# Substitutions in a helical minibinder against a bacterial CMD domain protein

The starting design was a three-helix minibinder of 63 residues, lying against a mostly helical surface of its target, a bacterial CMD domain protein. Every structure and binding outcome here came from computation rather than experiment.

Target sequence: MTTENTTLLMAGIAPGSRLAEIADRRADIMALTQATQEAVLNPREAGGLSPAERIALACRMARLSGEETLAAHYEKLVPQASRRLAEPAFDGQDDSRLAALLRHVDLVTQSPKDATRDDIAALRDAGIAEADIVRLAELIAFINYQIRVIAGLRLLGEIA

Starting binder: SNRIKVIAAQAALAMFYVIATGSERLKEALIRSLMEKFDLSEEEAREVYEEMEKAYRELYGDN

The two are predicted to dock like this:
Amino acid sequence: MTTENTTLLMAGIAPGSRLAEIADRRADIMALTQATQEAVLNPREAGGLSPAERIALACRMARLSGEETLAAHYEKLVPQASRRLAEPAFDGQDDSRLAALLRHVDLVTQSPKDATRDDIAALRDAGIAEADIVRLAELIAFINYQIRVIAGLRLLGEIA
Amino acid sequence: SNRIKVIAAQAALAMFYVIATGSERLKEALIRSLMEKFDLSEEEAREVYEEMEKAYRELYGDN
């Protein structure tokens, strides 16, 4: 079964191009990146962070980072009921768990060096279990990595 | 090798959570999650963890 590589597609790397040839030499890395995407978005054990929330947060992180092509990709996958989570203007309203999640995602995405242990304590105070903090950490880490790789690949592909 | 370094680069930001809290429980939970997600032995997952710390300090370290 062959899976499309989201990272290459979002970077605009055309099949048969020079950059596609280079990426093919590192097919092991690209396949691992795609496998990681699947593992963080649709894990075997979602815990308290549902697949719908994960996809919506991925879209939100892409929007916050200005990666509009990646954001549009994830937006198509967000279920209707979770769509508000993908909108950067949405702050969780009266749902304290969502508010804590969204504030933390936005902080780490936009200003990771400003994050402190108190921000992690705020997740716990909102009732987010320690295992779910790990799940959130892995999601945020991967999506931010993906955004950086896409941006880097686009710079390499600028020359036409 | 390359697989370990790629996984570590992908997960590097998660090190913030362990470093900031000093939590051995979070560290062990992260290592177990790496084992499950990537079908790694405990030895391999701990190697990934060490590479994660290096990558995190290079990308986000202030020192």

The binder's first helix supplied much of the interface. Its Gln10 hydrogen-bonded to target Thr33 and Thr36, and its Tyr17 to target His104, amid largely nonpolar packing. The second helix brought Ser33 and Lys37 to target Glu138, while the third reached target Pro112 and Arg148 through Tyr60.

Each step made one substitution in the reference, meaning the best design so far, initially the starting design.

## 1. Serine 33 to threonine

The binder with serine 33 changed to threonine was predicted to bind less avidly than the reference. Ser33 had hydrogen-bonded to target Glu138. Threonine keeps a hydroxyl, but its extra methyl may have hindered that bond. The variant could not be placed reliably, so this remained an inference.

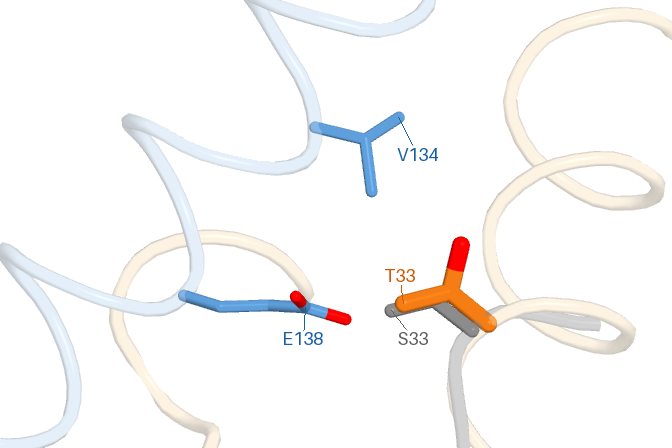
Serine 33 (gray) to threonine (orange), overlaid on the reference pose, with target Val134 and Glu138 (blue). Each close-up shows one of several predicted models, with close polar atoms joined by dashes; only those that persist from model to model count as bonds in the text.

## 2. Alanine 20 to tyrosine

For alanine 20 to tyrosine, the predicted outcome was a binder likely looser than the reference. Ala20, late in the first helix, had rested against target Arg117 and made a backbone hydrogen bond to it. A large ring may not have fitted there, though the variant's placement was uncertain.

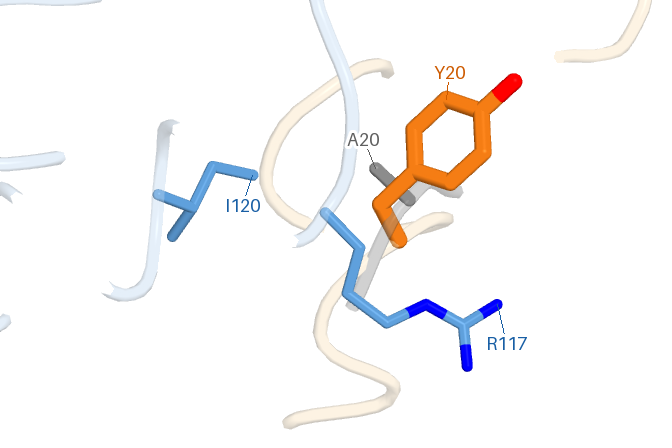
Alanine 20 to tyrosine, with target Arg117 and Ile120.

## 3. Leucine 26 to aspartate

If tested, leucine 26 to aspartate would be expected to come out behind the reference. Leu26, in the second helix, had lain against target Glu130. No dependable pose emerged, but losing nonpolar surface and pairing two negative charges were plausible costs.

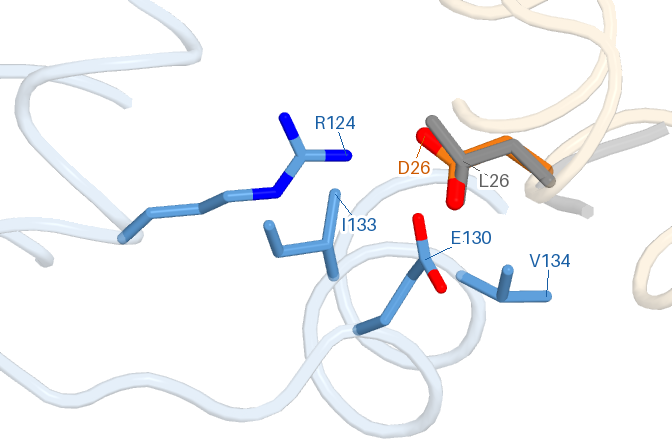
Leucine 26 to aspartate, overlaid on the reference pose, with target Arg124, Glu130, Ile133 and Val134.

## 4. Serine 33 to lysine

Changing serine 33 to lysine was expected to make binding less avid than the reference's. Lysine could in principle pair with target Glu138, serine's partner, but the model gave no trustworthy arrangement. Together with threonine, this suggested that the position favored a small side chain.

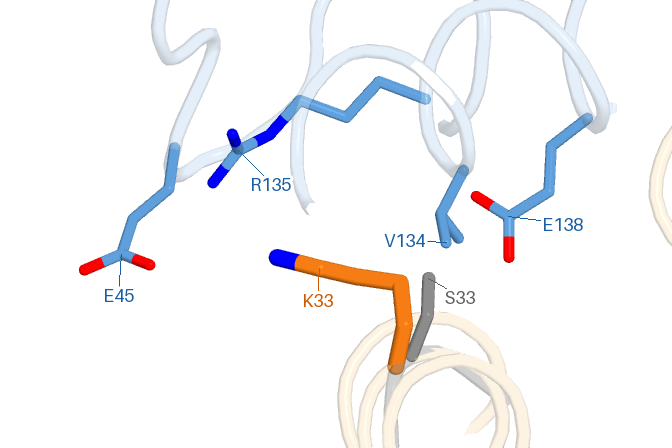
Serine 33 to lysine, overlaid on the reference pose, with target Glu45, Val134, Arg135 and Glu138.

## 5. Isoleucine 7 to glutamine

Isoleucine 7 to glutamine gave a binder modelled as likely looser than the reference. Ile7, in the first helix, had packed against target Leu32. A polar amide probably suited that hydrophobic neighbor less well, although the new contacts could not be established.

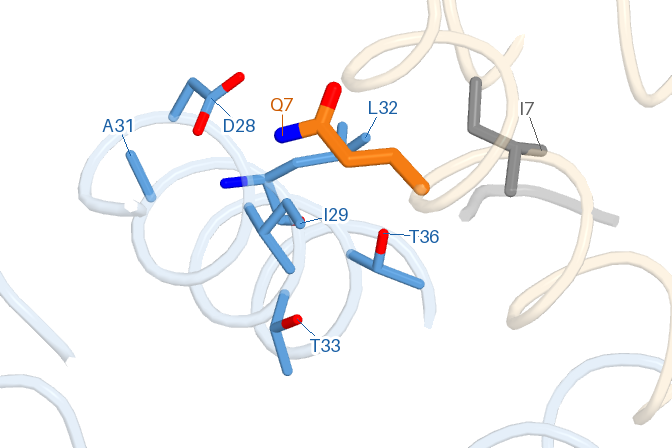
Isoleucine 7 to glutamine, overlaid on the reference pose, with target Leu32 and its neighbors.

## 6. Alanine 11 to leucine

In a test, alanine 11 to leucine would be expected to finish far ahead of the reference. Ala11, in the first helix, had only grazed target Ala141, whereas leucine reached target Glu138 and Phe142. Filling that space apparently outweighed losses elsewhere, including binder Ala20's backbone hydrogen bond to target Arg117. Leu11 was carried forward in the new reference.

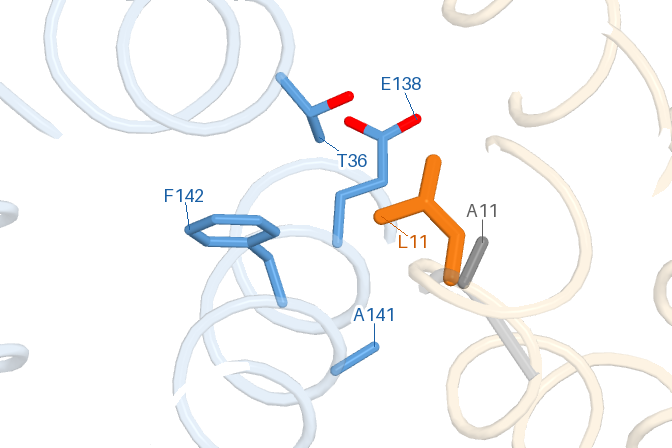
Alanine 11 to leucine, with target Thr36, Glu138, Ala141 and Phe142.

## 7. Tyrosine 17 to phenylalanine

With tyrosine 17 changed to phenylalanine, the binder was predicted to bind far less avidly than the reference. Tyr17 had nestled among target His104, Ile120, Ile133 and Ala137. Phenylalanine lacks only the hydroxyl, which implicated the hydrogen bond to target His104, though the variant had no reliable pose to inspect.

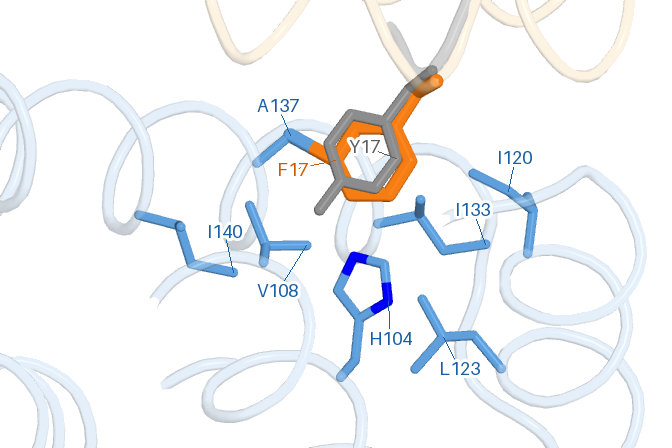
Tyrosine 17 to phenylalanine, with target residues including His104, Ile120, Ile133 and Ala137.

## 8. Lysine 37 to isoleucine

The computed outcome for lysine 37 to isoleucine was a binder likely much looser than the reference. Lys37 had formed a salt bridge with target Glu138 and leaned on target Ala39 and Val40, despite the nearby positive charge of target Arg54. Isoleucine cannot make that bridge, a plausible cost, but its own placement was unresolved.

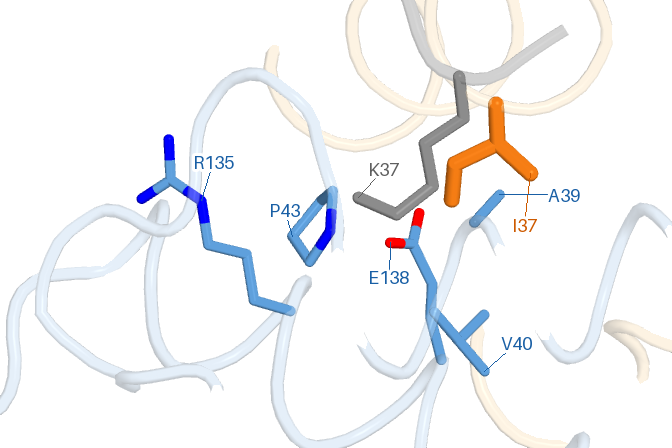
Lysine 37 to isoleucine, with target Ala39, Val40, Pro43, Arg135 and Glu138.

## 9. Leucine 34 to phenylalanine

If tested, leucine 34 to phenylalanine would be expected to trail the reference. Both side chains, on the second helix, scarcely reached target Glu138, so direct contacts did not explain the result. Binder Lys37 lost its contact with target Val40, perhaps reflecting an indirect disturbance.

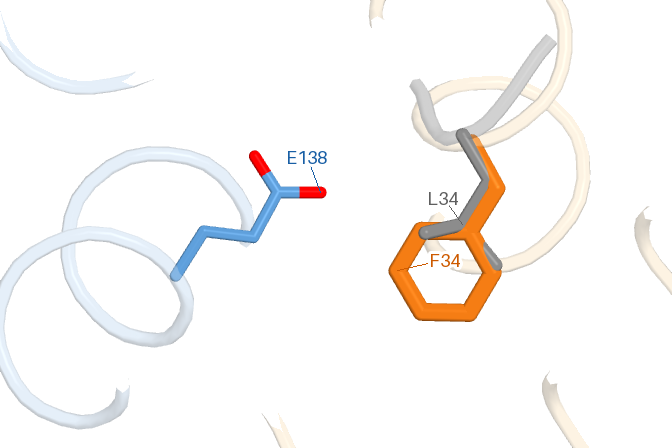
Leucine 34 to phenylalanine, with target Glu138.

## 10. Asparagine 2 to tyrosine

The binder with asparagine 2 changed to tyrosine was predicted to bind much less avidly than the reference. Asn2, at the start of the first helix, had merely brushed target Asp28. Tyrosine hydrogen-bonded to target Arg26 and packed against target Ile29, gains that left the large decline unexplained.

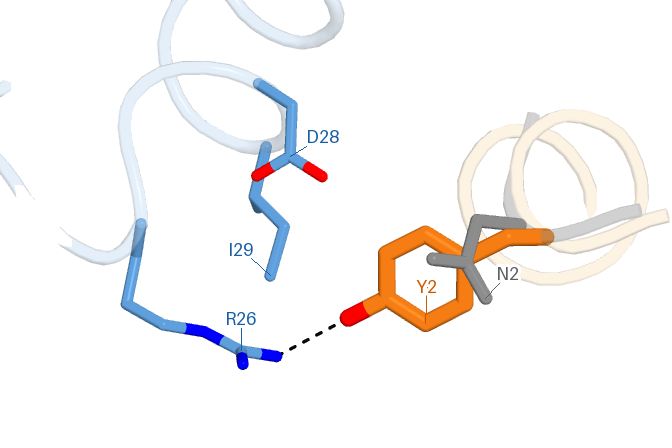
Asparagine 2 to tyrosine, with target Arg26, Asp28 and Ile29.

## 11. Leucine 26 to tryptophan

Leucine 26 to tryptophan yielded a binder computed as likely far looser than the reference. Tryptophan kept leucine's contacts with target Glu130 and Ile133 and added Ile120 and Val134. However, binder Arg25, Leu30 and Lys37 lost packing against target Glu130, Val134 and Val40, respectively. The bulky ring may have unseated the second helix.

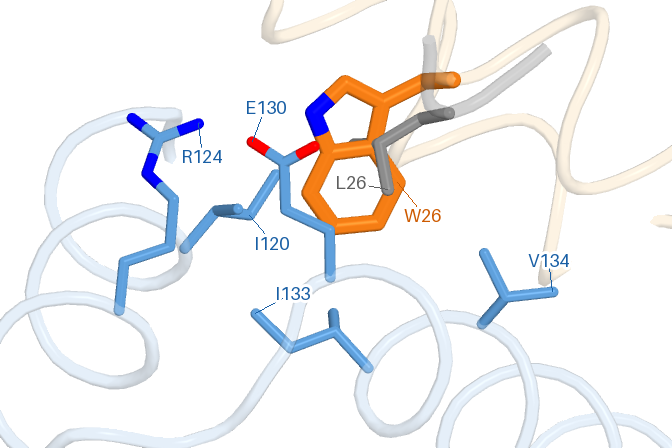
Leucine 26 to tryptophan, with target Ile120, Arg124, Glu130, Ile133 and Val134.

## 12. Lysine 37 to alanine

Put to a test, lysine 37 to alanine would be expected to fall behind the reference. Alanine kept only a glancing contact with target Ala39. Losing the salt bridge to target Glu138, along with the packing of lysine's long chain, probably accounted for the decline.

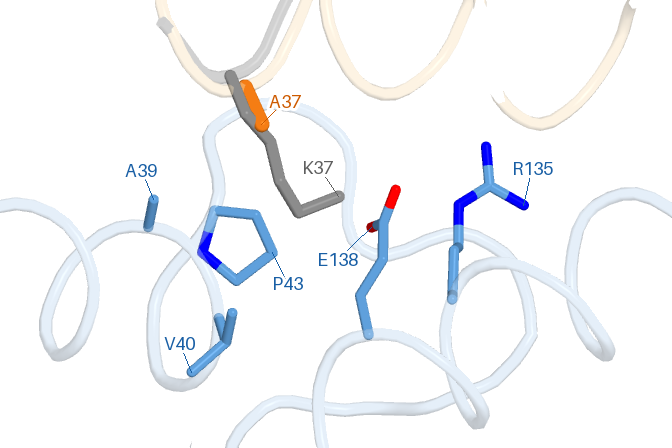
Lysine 37 to alanine, with target Ala39, Val40, Pro43, Arg135 and Glu138.

## 13. Lysine 37 to histidine

Changing lysine 37 to histidine was predicted to make binding far less avid than the reference's. Histidine still touched target Ala39, but offered target Glu138 a hydrogen bond in place of the salt bridge. Since histidine and isoleucine both cost more than alanine, a poorly fitting shape may have compounded the loss of charge.

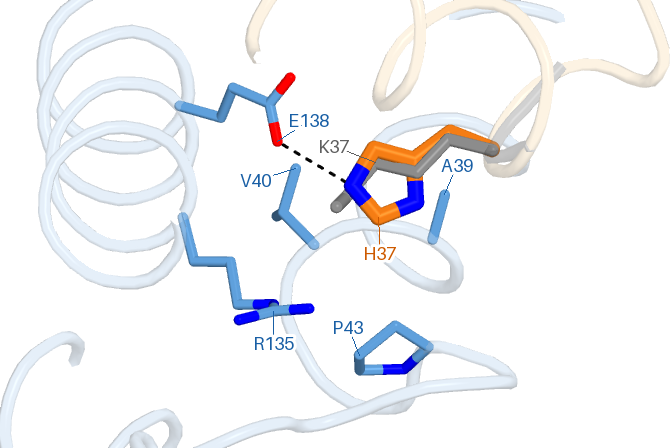
Lysine 37 to histidine, with target Ala39, Val40, Pro43, Arg135 and Glu138.

## 14. Phenylalanine 16 to lysine

For phenylalanine 16 to lysine, the prediction was a binder likely tighter than the reference. Phe16, in the first helix, had covered target Ala115, Thr116 and Ile120. Lysine retained only Ala115 but hydrogen-bonded to its backbone, suggesting that this target loop suited a flexible donor. Elsewhere, binder Glu36 gained a salt bridge with target Arg44, and binder Tyr60 settled against target Pro112 and Lys113, which may also have helped. Lys16 joined Leu11 in the reference.

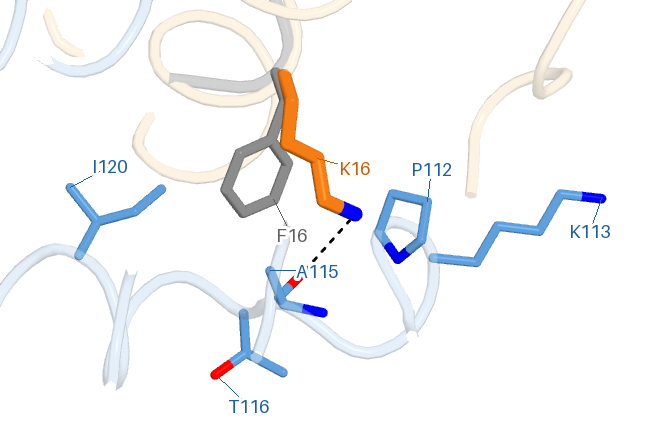
Phenylalanine 16 to lysine, with target Pro112, Lys113, Ala115, Thr116 and Ile120.

## 15. Glutamine 10 to phenylalanine

If tested, glutamine 10 to phenylalanine would be expected to come out level with the reference. The hydrogen bonds to target Thr33 and Thr36 disappeared. Phenylalanine lay against target Thr33, Phe142, Tyr145 and Gln146, and its backbone hydrogen-bonded to that of Phe142. Gains and losses apparently balanced, and Gln10 stayed.

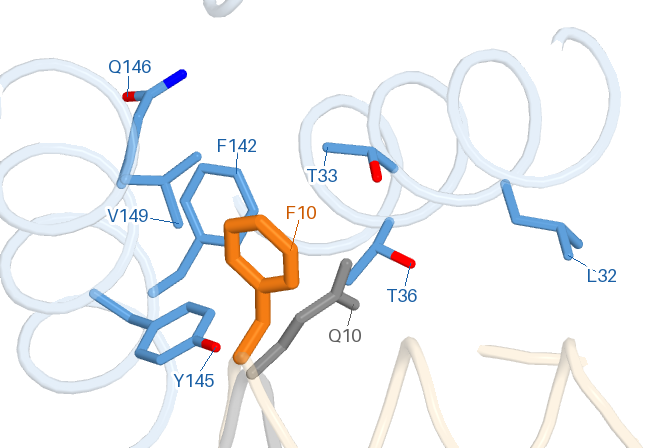
Glutamine 10 to phenylalanine, with target residues including Thr33, Thr36, Phe142, Tyr145 and Gln146.

## 16. Arginine 25 to isoleucine

The binder with arginine 25 changed to isoleucine was predicted to bind about as avidly as the reference. Arg25, in the second helix, had formed a salt bridge with target Glu130 while sitting near the like charge of target Arg124. Isoleucine kept only the packing against Glu130, so removing both attraction and repulsion may have evened out. Arg25 was retained.

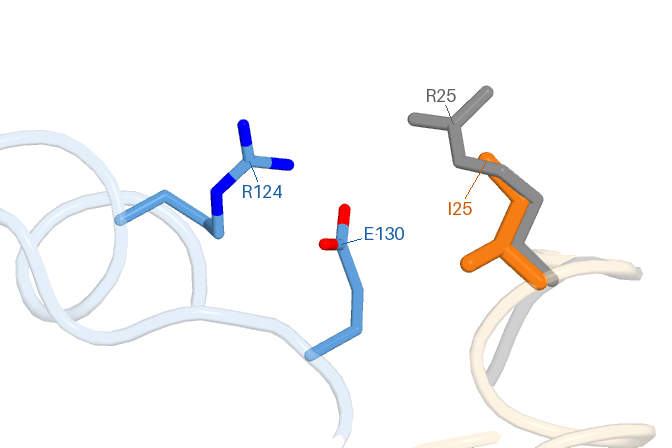
Arginine 25 to isoleucine, with target Arg124 and Glu130.

## 17. Leucine 11 to histidine

Leucine 11 to histidine gave a binder modelled as likely on par with the reference. Histidine kept the contact with target Glu138 but not Phe142, amid gains and losses elsewhere. Reaching farther than alanine seemed to matter more here than being strictly nonpolar. The reference kept Leu11.

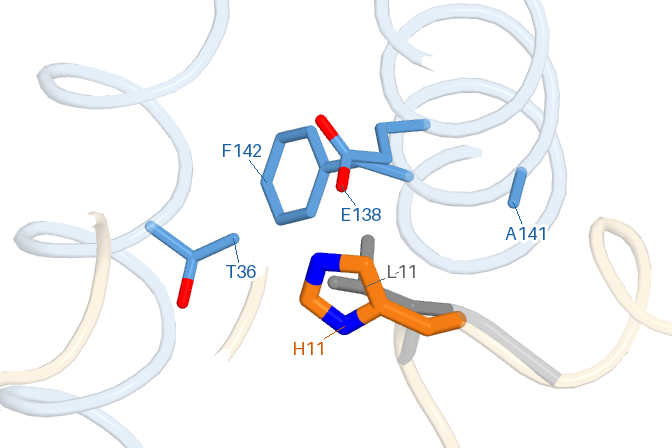
Leucine 11 to histidine, with target Thr36, Glu138, Ala141 and Phe142.

## The resulting design and the target's preferences

The best design combined alanine 11 to leucine with phenylalanine 16 to lysine. It ranked far above the start in the predictions, with a confidently modelled interface.

Final binder: SNRIKVIAAQLALAMKYVIATGSERLKEALIRSLMEKFDLSEEEAREVYEEMEKAYRELYGDN

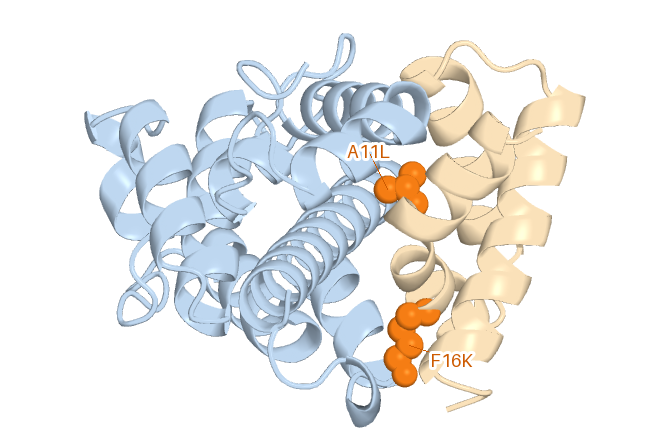
The final complex, with the target pale blue, the binder pale orange, and binder Leu11 and Lys16 as orange spheres.

On the binder's first helix, the predictions favored a nonpolar residue at 7 against target Leu32, and leucine or histidine at 11 reaching target Glu138. They also favored lysine at 16 for the backbone of target Ala115, and tyrosine, with its hydroxyl, at 17 for target His104. On the second helix, they favored a medium-sized hydrophobic residue at 26, with a small serine at 33 and a positive lysine at 37 both meeting target Glu138. Binder position 10 tolerated phenylalanine, and 25 tolerated isoleucine.

The predictions disfavored aromatic replacements at binder positions 2, 20, 26 and 34, even where these added contacts. They also argued against glutamine at 7, an acid at 26, larger residues at 33, and giving up either the Tyr17 hydroxyl or the Lys37 salt bridge.